Side-chain replacements in an antibody Fv against a bacterial amidohydrolase

The target was a bacterial amidohydrolase, or possibly one domain of it: MLGYDAHVHEVRSGVSGDDLRRVGEIAYEERMSYLGTLLSRRVAYVPYRTWVDKLLSASEDRRVELLHDGGYPYLFHARGEEIKSNFSTAGVSAIAALSNDTWYLVEAWDQS

The starting antibody Fv was: VH: QVQLQESGPGLVKPSQTLSLTCSFSGFSLSTSSGAVGWIRQPSGKGLEWLAYINRDDLKIYNPSLKSRLTISKDTSKNQVSLKITSVTAADTAVYFCARLQPLAFHYWGQGTLVTVSS VL: DIQMTQSTSSLSASVGDRVTITCRASQRVTSLVAWYQQKPGKAVKLLIYYADILQSGVPSRFSGSGSGTDYTLTISSLQQEDFATYFCQQGQSPPLTFGQGTKLEIK

Co-folded model of the target and the binder:
Amino acid sequence: MLGYDAHVHEVRSGVSGDDLRRVGEIAYEERMSYLGTLLSRRVAYVPYRTWVDKLLSASEDRRVELLHDGGYPYLFHARGEEIKSNFSTAGVSAIAALSNDTWYLVEAWDQS
Amino acid sequence: QVQLQESGPGLVKPSQTLSLTCSFSGFSLSTSSGAVGWIRQPSGKGLEWLAYINRDDLKIYNPSLKSRLTISKDTSKNQVSLKITSVTAADTAVYFCARLQPLAFHYWGQGTLVTVSS
Amino acid sequence: DIQMTQSTSSLSASVGDRVTITCRASQRVTSLVAWYQQKPGKAVKLLIYYADILQSGVPSRFSGSGSGTDYTLTISSLQQEDFATYFCQQGQSPPLTFGQGTKLEIK
């Protein structure tokens, strides 16, 4: 497994938790179109050879919300603190610059 | 290294079924989250996406051609196939297979020309 | 269906020039735009995906930008090997669609 290619996005103002959770009901081929209606801009990109293990663990502990499982893509709703913890070794300055208390959408694609 | 190669009949008569095979290496649809797709290009013209198939056997077709297309895979052989029924001269094109991941075609075959002629 | 329009079908330029090729989507595509290079007799090559991410092995003189409906591919200093046809493509929703292409020719 070569790891994940991850994108971190700001969520548009006015988007509810229920709007985000509905992504799990969206067909595979329409999922990115649906997400596009909820997201404002990409604020970080982490090249492949990274993993999402800490985000998955945090979702089991309910510190992170897992919106879509399976890695095509994984979708998380998470505070910047949790995102930084997961990607701390990636050496990406945009990850270090995330606000700890802001909730972002993480889109991570399995590259294997 | 990811590699894809198309094979096809070269010449097909009108009304027959065009069958194409994509053989690939450097990844597997059994373990990869990506997809393999087919794109065609008539001479001197643009690119037209035809279909893709992923590891879960999800098949997505261009709706303008869906009634004539069948995509399938043989994971053990690292192959994806496309059939186009009831061909006409409008189906004359170079046919490419390519790996779709995440939502762009990252690796392409060299293409195979198919001519529909009496 | 999302249509991708490349308003310029051909461009003439010289080695060393800065070249910009544009692509417009008929509706928002949320940066899910890719750029491809095609030379006669050669495999199609991905240059840029997700609007601005450079594919591995592609020279850094290529860059992408854009958001919403308007996207660009830039070649900062044109090289001899860059004369080719360039296509944009949207990946947001099926049918996956390509621009008509822009042929970059030697001036």

The site spanned a helical stretch (Y28 to G36), strand residues including D5, H7, H9, R42, Y45, E107, W109 and D110, and loop residues such as Y72, Q111 and S112. Numbering runs sequentially along each chain, without an antibody numbering scheme. All structures and binding outcomes here were computed, not measured. Each design was compared with its parent, the best design up to that point.

1. Light-chain T30G and Q92N together ranked about level with the parent and were not kept. Glycine gave up threonine's contact with target G36, while asparagine still lay against target S33, so the original G36 contact seemed to contribute little.

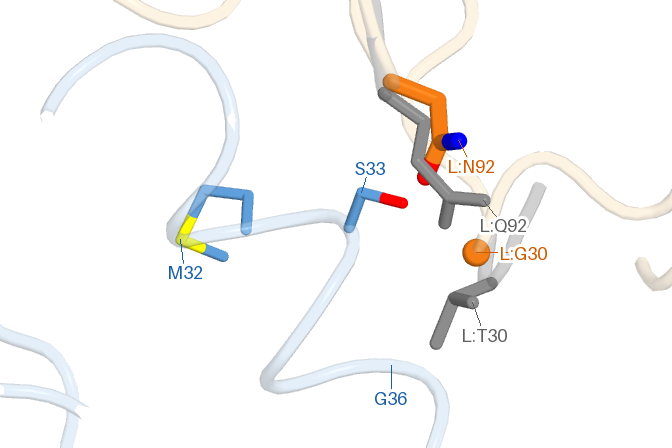
Light-chain Q92N and T30G, with old side chains in gray, new ones in orange, and target M32, S33 and G36 in blue. The close-ups each come from a single predicted structure, whose polar contacts are dashed; the description keeps to bonds found in a majority of the models.

2. Light-chain R28E with Y50Q was predicted to bind far worse. R28 had sat near the like-charged target R12, and Y50 had rested against target H7, R42 and E107, hydrogen-bonding to E107. Losing that ring was a plausible cause, but the variant could not be placed reliably and neither replacement was tested alone.

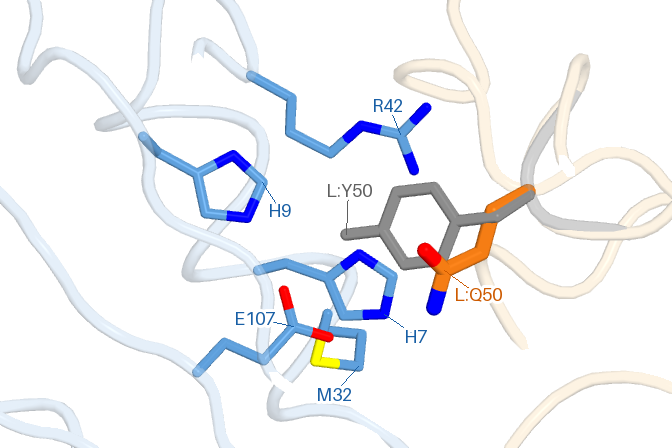
Light-chain Y50Q laid onto the parent's pose, with target H7, H9, M32, R42 and E107.

3. Heavy-chain S32T was predicted to be tolerated, with no gain to carry forward. Serine had grazed target S112, and threonine added only glancing contact with target Y72 and D110.

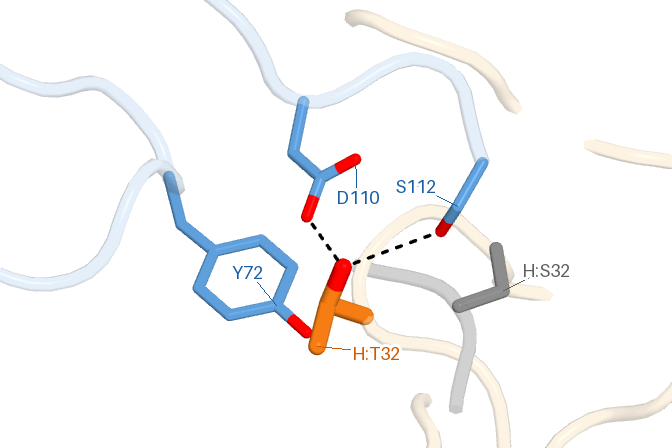
Heavy-chain S32T beside target Y72, D110 and S112.

4. The calculation strongly disfavored light-chain T30S with P94K. The old residues had touched target G36 and E29, respectively. A lysine near a glutamate might look attractive, but no dependable binding geometry emerged, leaving the loss unexplained.

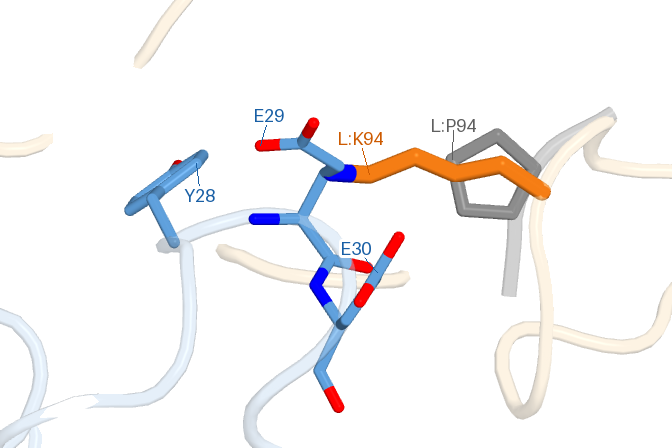
Light-chain P94K superposed on the parent's pose, with target Y28, E29 and E30.

5. Light-chain I53Y ranked far lower. Isoleucine had nestled against target Y45, and the much larger tyrosine may not have fitted there, although the modelled complex was too uncertain to show this.

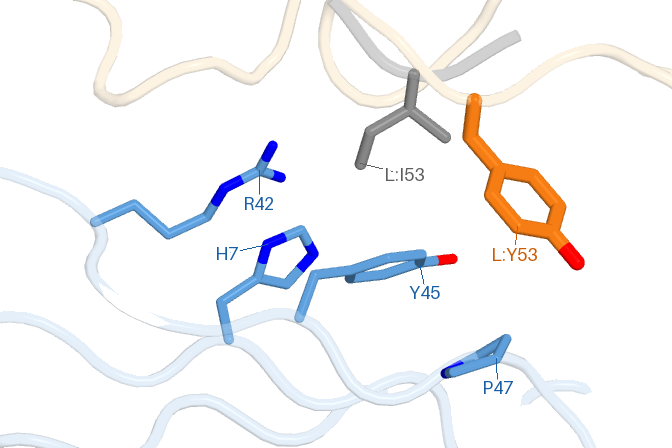
Light-chain I53Y with target H7, R42, Y45 and P47.

6. Heavy-chain P102I was computed to be favorable and became the parent. In CDR-H3, proline had contacted target W109 and made a backbone hydrogen bond to target Y72. Isoleucine kept W109 and also reached target D5 and Q111. The broader packing may have outweighed losing the Y72 bond and one from heavy-chain Q101 to the target D110 backbone.

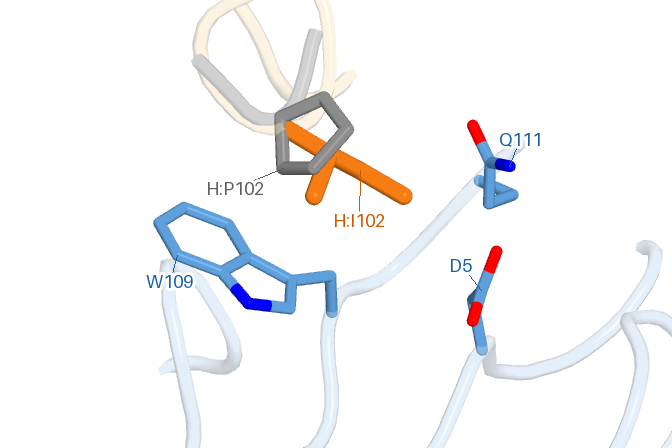
Heavy-chain P102I with target D5, W109 and Q111.

7. Combining light-chain L32Y and Y49I was predicted to be very damaging. Y32 stayed against target M32 and added a hydrogen bond to target E107, but the framework replacement Y49I removed one to target D5. Light-chain Y50 also lost its packing against target R42 and E107, suggesting that the pair had disturbed a useful neighbor.

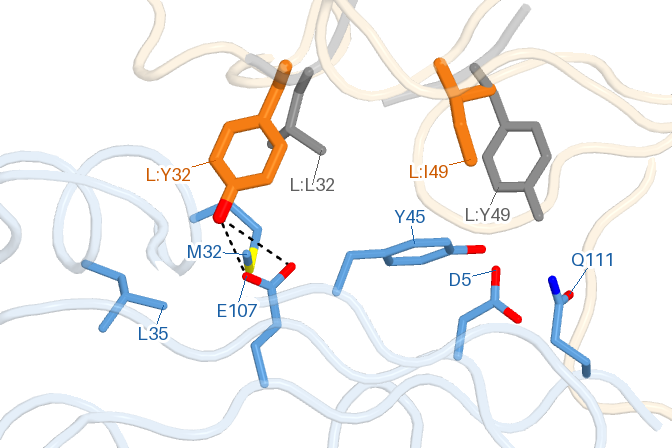
Light-chain L32Y and Y49I with target D5, M32, L35, Y45, E107 and Q111.

8. Heavy-chain A35I plus light-chain T30I ranked higher, and both were carried forward. Heavy-chain I35 reached the ring of target Y72, where alanine had made no lasting contact, and heavy-chain S32 settled against the same ring. Light-chain I30 covered target G36, as threonine had. Added nonpolar contact probably helped, though the credit could not be divided.

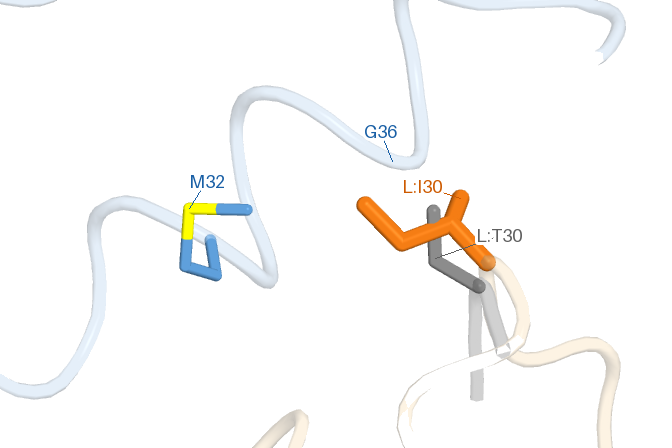
Light-chain T30I near target M32 and G36.

9. Heavy-chain Q101K left the ranking essentially unchanged and was not kept. Glutamine and lysine each hydrogen-bonded to target Q111, so the positive charge apparently added nothing.

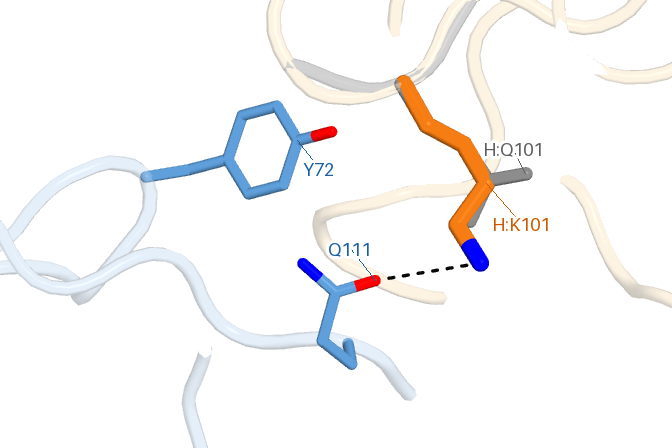
Heavy-chain Q101K with target Y72 and Q111.

10. Light-chain S31D with P94H was predicted to be advantageous, giving a new parent. Serine had lacked a stable partner, whereas aspartate formed a salt bridge with target R42, joining light-chain D52. Histidine retained proline's packing against target E29 and added a hydrogen bond to its backbone, which proline cannot donate. Either replacement, or both, could have produced the gain.

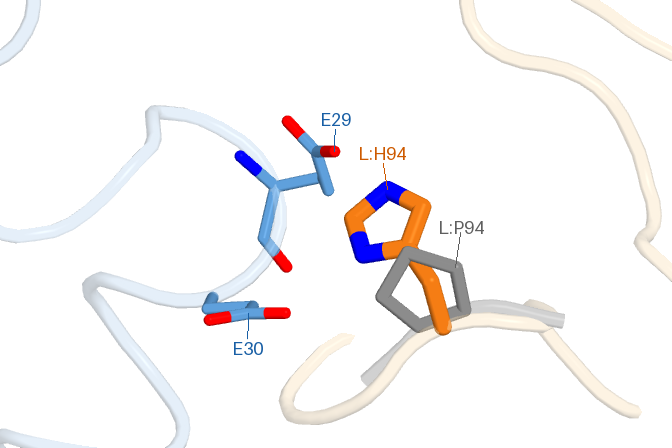
Light-chain P94H beside target E29 and E30.

11. Heavy-chain S32V and I35L were computed to be neutral together, so the parent stayed. Valine still touched target Y72 and D110 but lacked serine's hydrogen bond to D110. Leucine met Y72 as isoleucine had, suggesting that either aliphatic shape suited the ring.

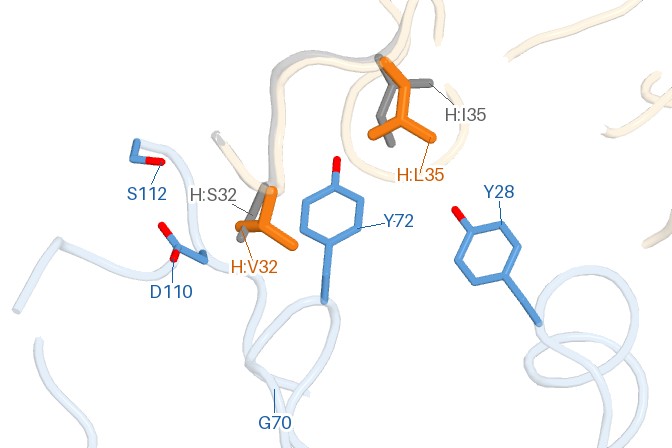
Heavy-chain S32V and I35L with target Y28, G70, Y72, D110 and S112.

12. Heavy-chain S32K with light-chain Y50F ranked lower. Lysine stayed on target Y72 but traded the D110 contacts for a hydrogen bond to the target G70 backbone. Phenylalanine preserved tyrosine's packing but, lacking the hydroxyl, lost the hydrogen bonds to target H9 and E107. That loss was a likely cost, though lysine may have contributed.

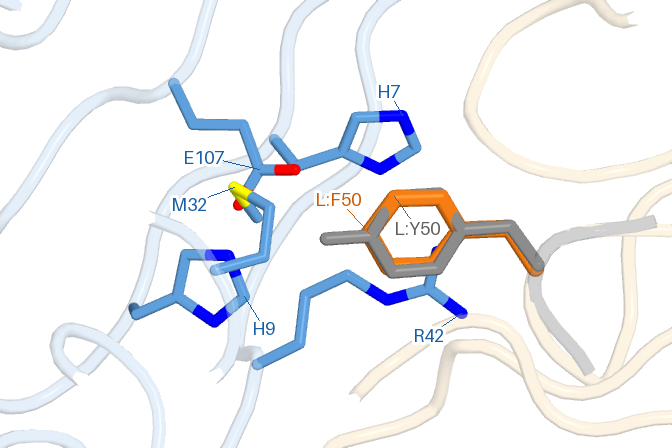
Light-chain Y50F with target H7, H9, M32, R42 and E107.

13. Pairing heavy-chain S32G with light-chain Y50L was strongly disfavored by the calculation. Glycine left target Y72 and D110, bonding through its backbone to target S112. Leucine touched target H7 and Y45 but lost tyrosine's packing against R42 and E107 along with the hydroxyl's bonds. The steeper drop than in design 12 suggested that the ring itself mattered, although the heavy-chain replacement also differed.

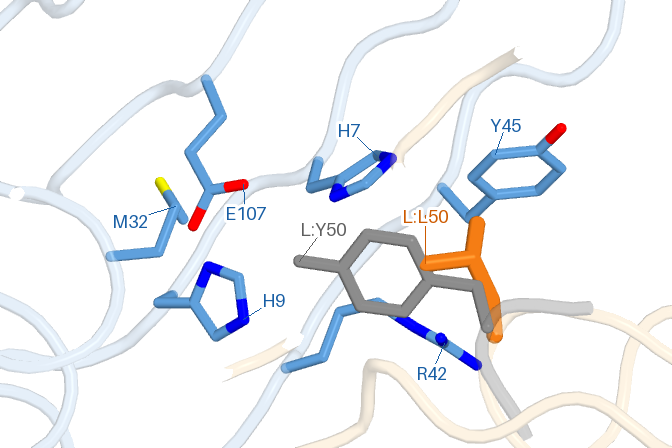
Light-chain Y50L with target H7, H9, M32, R42, Y45 and E107.

14. Heavy-chain I102P with light-chain L32I ranked alongside the parent and was not adopted. The restored proline contacted only target W109, while light-chain I32 kept leucine's contact with target M32. New hydrogen bonds from heavy-chain S32 and S33 and light-chain S93 may have compensated, so the advantage of I102 seemed to depend on its surroundings.

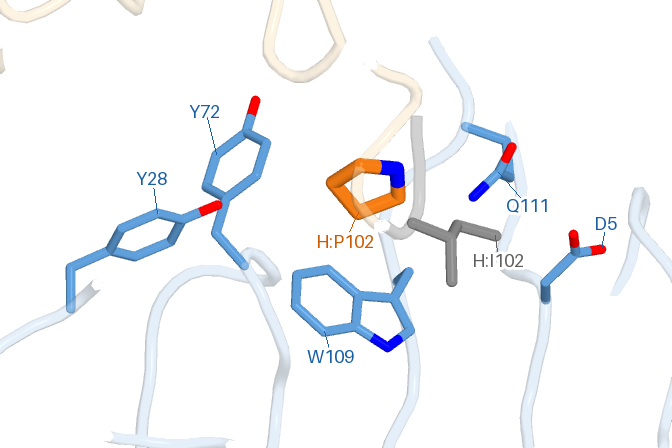
Heavy-chain I102P with target D5, Y28, Y72, W109 and Q111.

15. On its own, heavy-chain S32V was predicted to be tolerated but did not displace the parent. Packing against target Y72 and D110 survived without serine's hydrogen bond to D110, implying that this bond was dispensable.

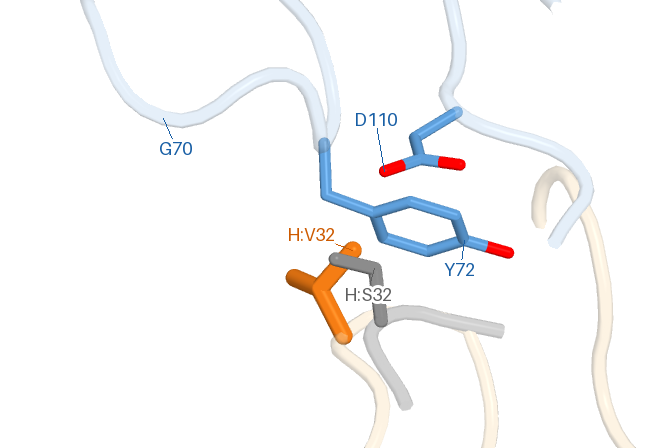
Heavy-chain S32V near target G70, Y72 and D110.

16. The design with light-chain I30S and D31S was predicted to bind worse. S30 only brushed target G36, where isoleucine had packed, and S31 lost the salt bridge to target R42. Since shrinking position 30 had been tolerated in design 1, the salt bridge was the likelier cause, though it was not isolated.

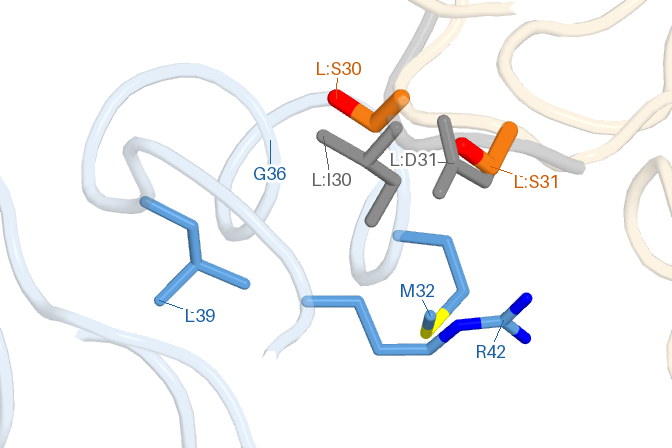
Light-chain I30S and D31S with target M32, G36, L39 and R42.

17. The calculation neither favored nor disfavored heavy-chain T31E with light-chain Q92Y, and the parent remained. Glutamate lost threonine's hydrogen bond and most of its contact with target S112. Tyrosine extended glutamine's footprint from target S33 to M32 and G36. A loss and a gain may have cancelled.

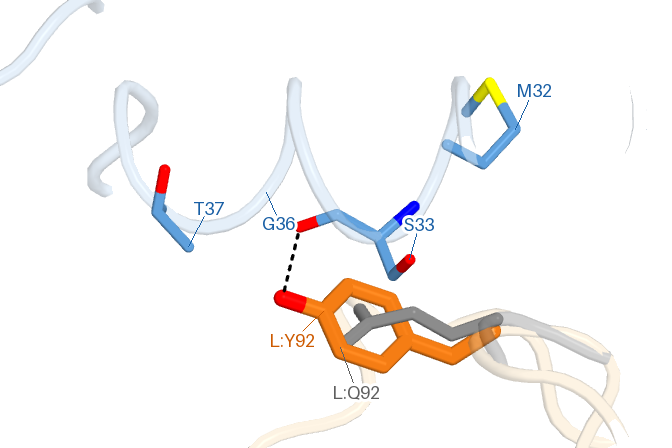
Light-chain Q92Y with target M32, S33, G36 and T37.

18. Light-chain I53V and S93G ranked about the same as the parent and were not kept. The smaller valine still reached target Y45, and position 93 only skimmed target S33 as either serine or glycine.

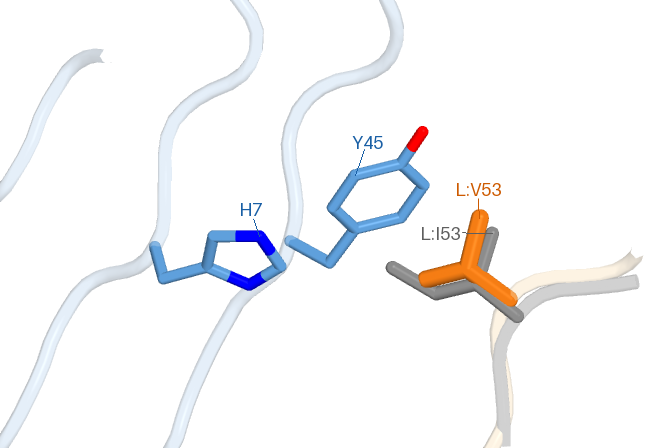
Light-chain I53V with target H7 and Y45.

Design 10 was the best overall and ranked far higher than the start. It carried heavy-chain A35I and P102I with light-chain T30I, S31D and P94H: VH: QVQLQESGPGLVKPSQTLSLTCSFSGFSLSTSSGIVGWIRQPSGKGLEWLAYINRDDLKIYNPSLKSRLTISKDTSKNQVSLKITSVTAADTAVYFCARLQILAFHYWGQGTLVTVSS VL: DIQMTQSTSSLSASVGDRVTITCRASQRVIDLVAWYQQKPGKAVKLLIYYADILQSGVPSRFSGSGSGTDYTLTISSLQQEDFATYFCQQGQSHPLTFGQGTKLEIK

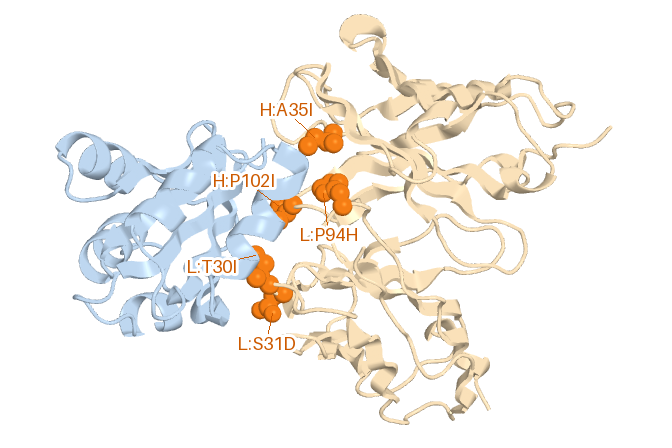
The final complex, with the target in pale blue, the Fv in pale orange and side chains that differ from the start as orange spheres.

On the target's strands, the predictions favored tyrosine at light-chain 50, with its ring against H7, R42 and E107 and its hydroxyl bonding to H9 and E107. Around it, the best design had aspartates at light-chain 31 and 52 for target R42, and a compact aliphatic residue at light-chain 53 for target Y45.

Elsewhere, the predictions mostly favored nonpolar packing: isoleucine or leucine at heavy-chain 35 on target Y72, and heavy-chain I102 beside L103 on target W109, although proline at 102 served in one setting. Along the target helix, light-chain I30, L32 and H94 met G36, M32 and E29, with the histidine adding a hydrogen bond. Heavy-chain Y52, L58 and I60 covered target Y28 but were never varied.

The clearest thing to avoid was a bulky tyrosine at light-chain 53. The calculation also disfavored every design that replaced light-chain Y50, as well as the light-chain pairs T30S/P94K, L32Y/Y49I and I30S/D31S, though none of these isolated a single cause.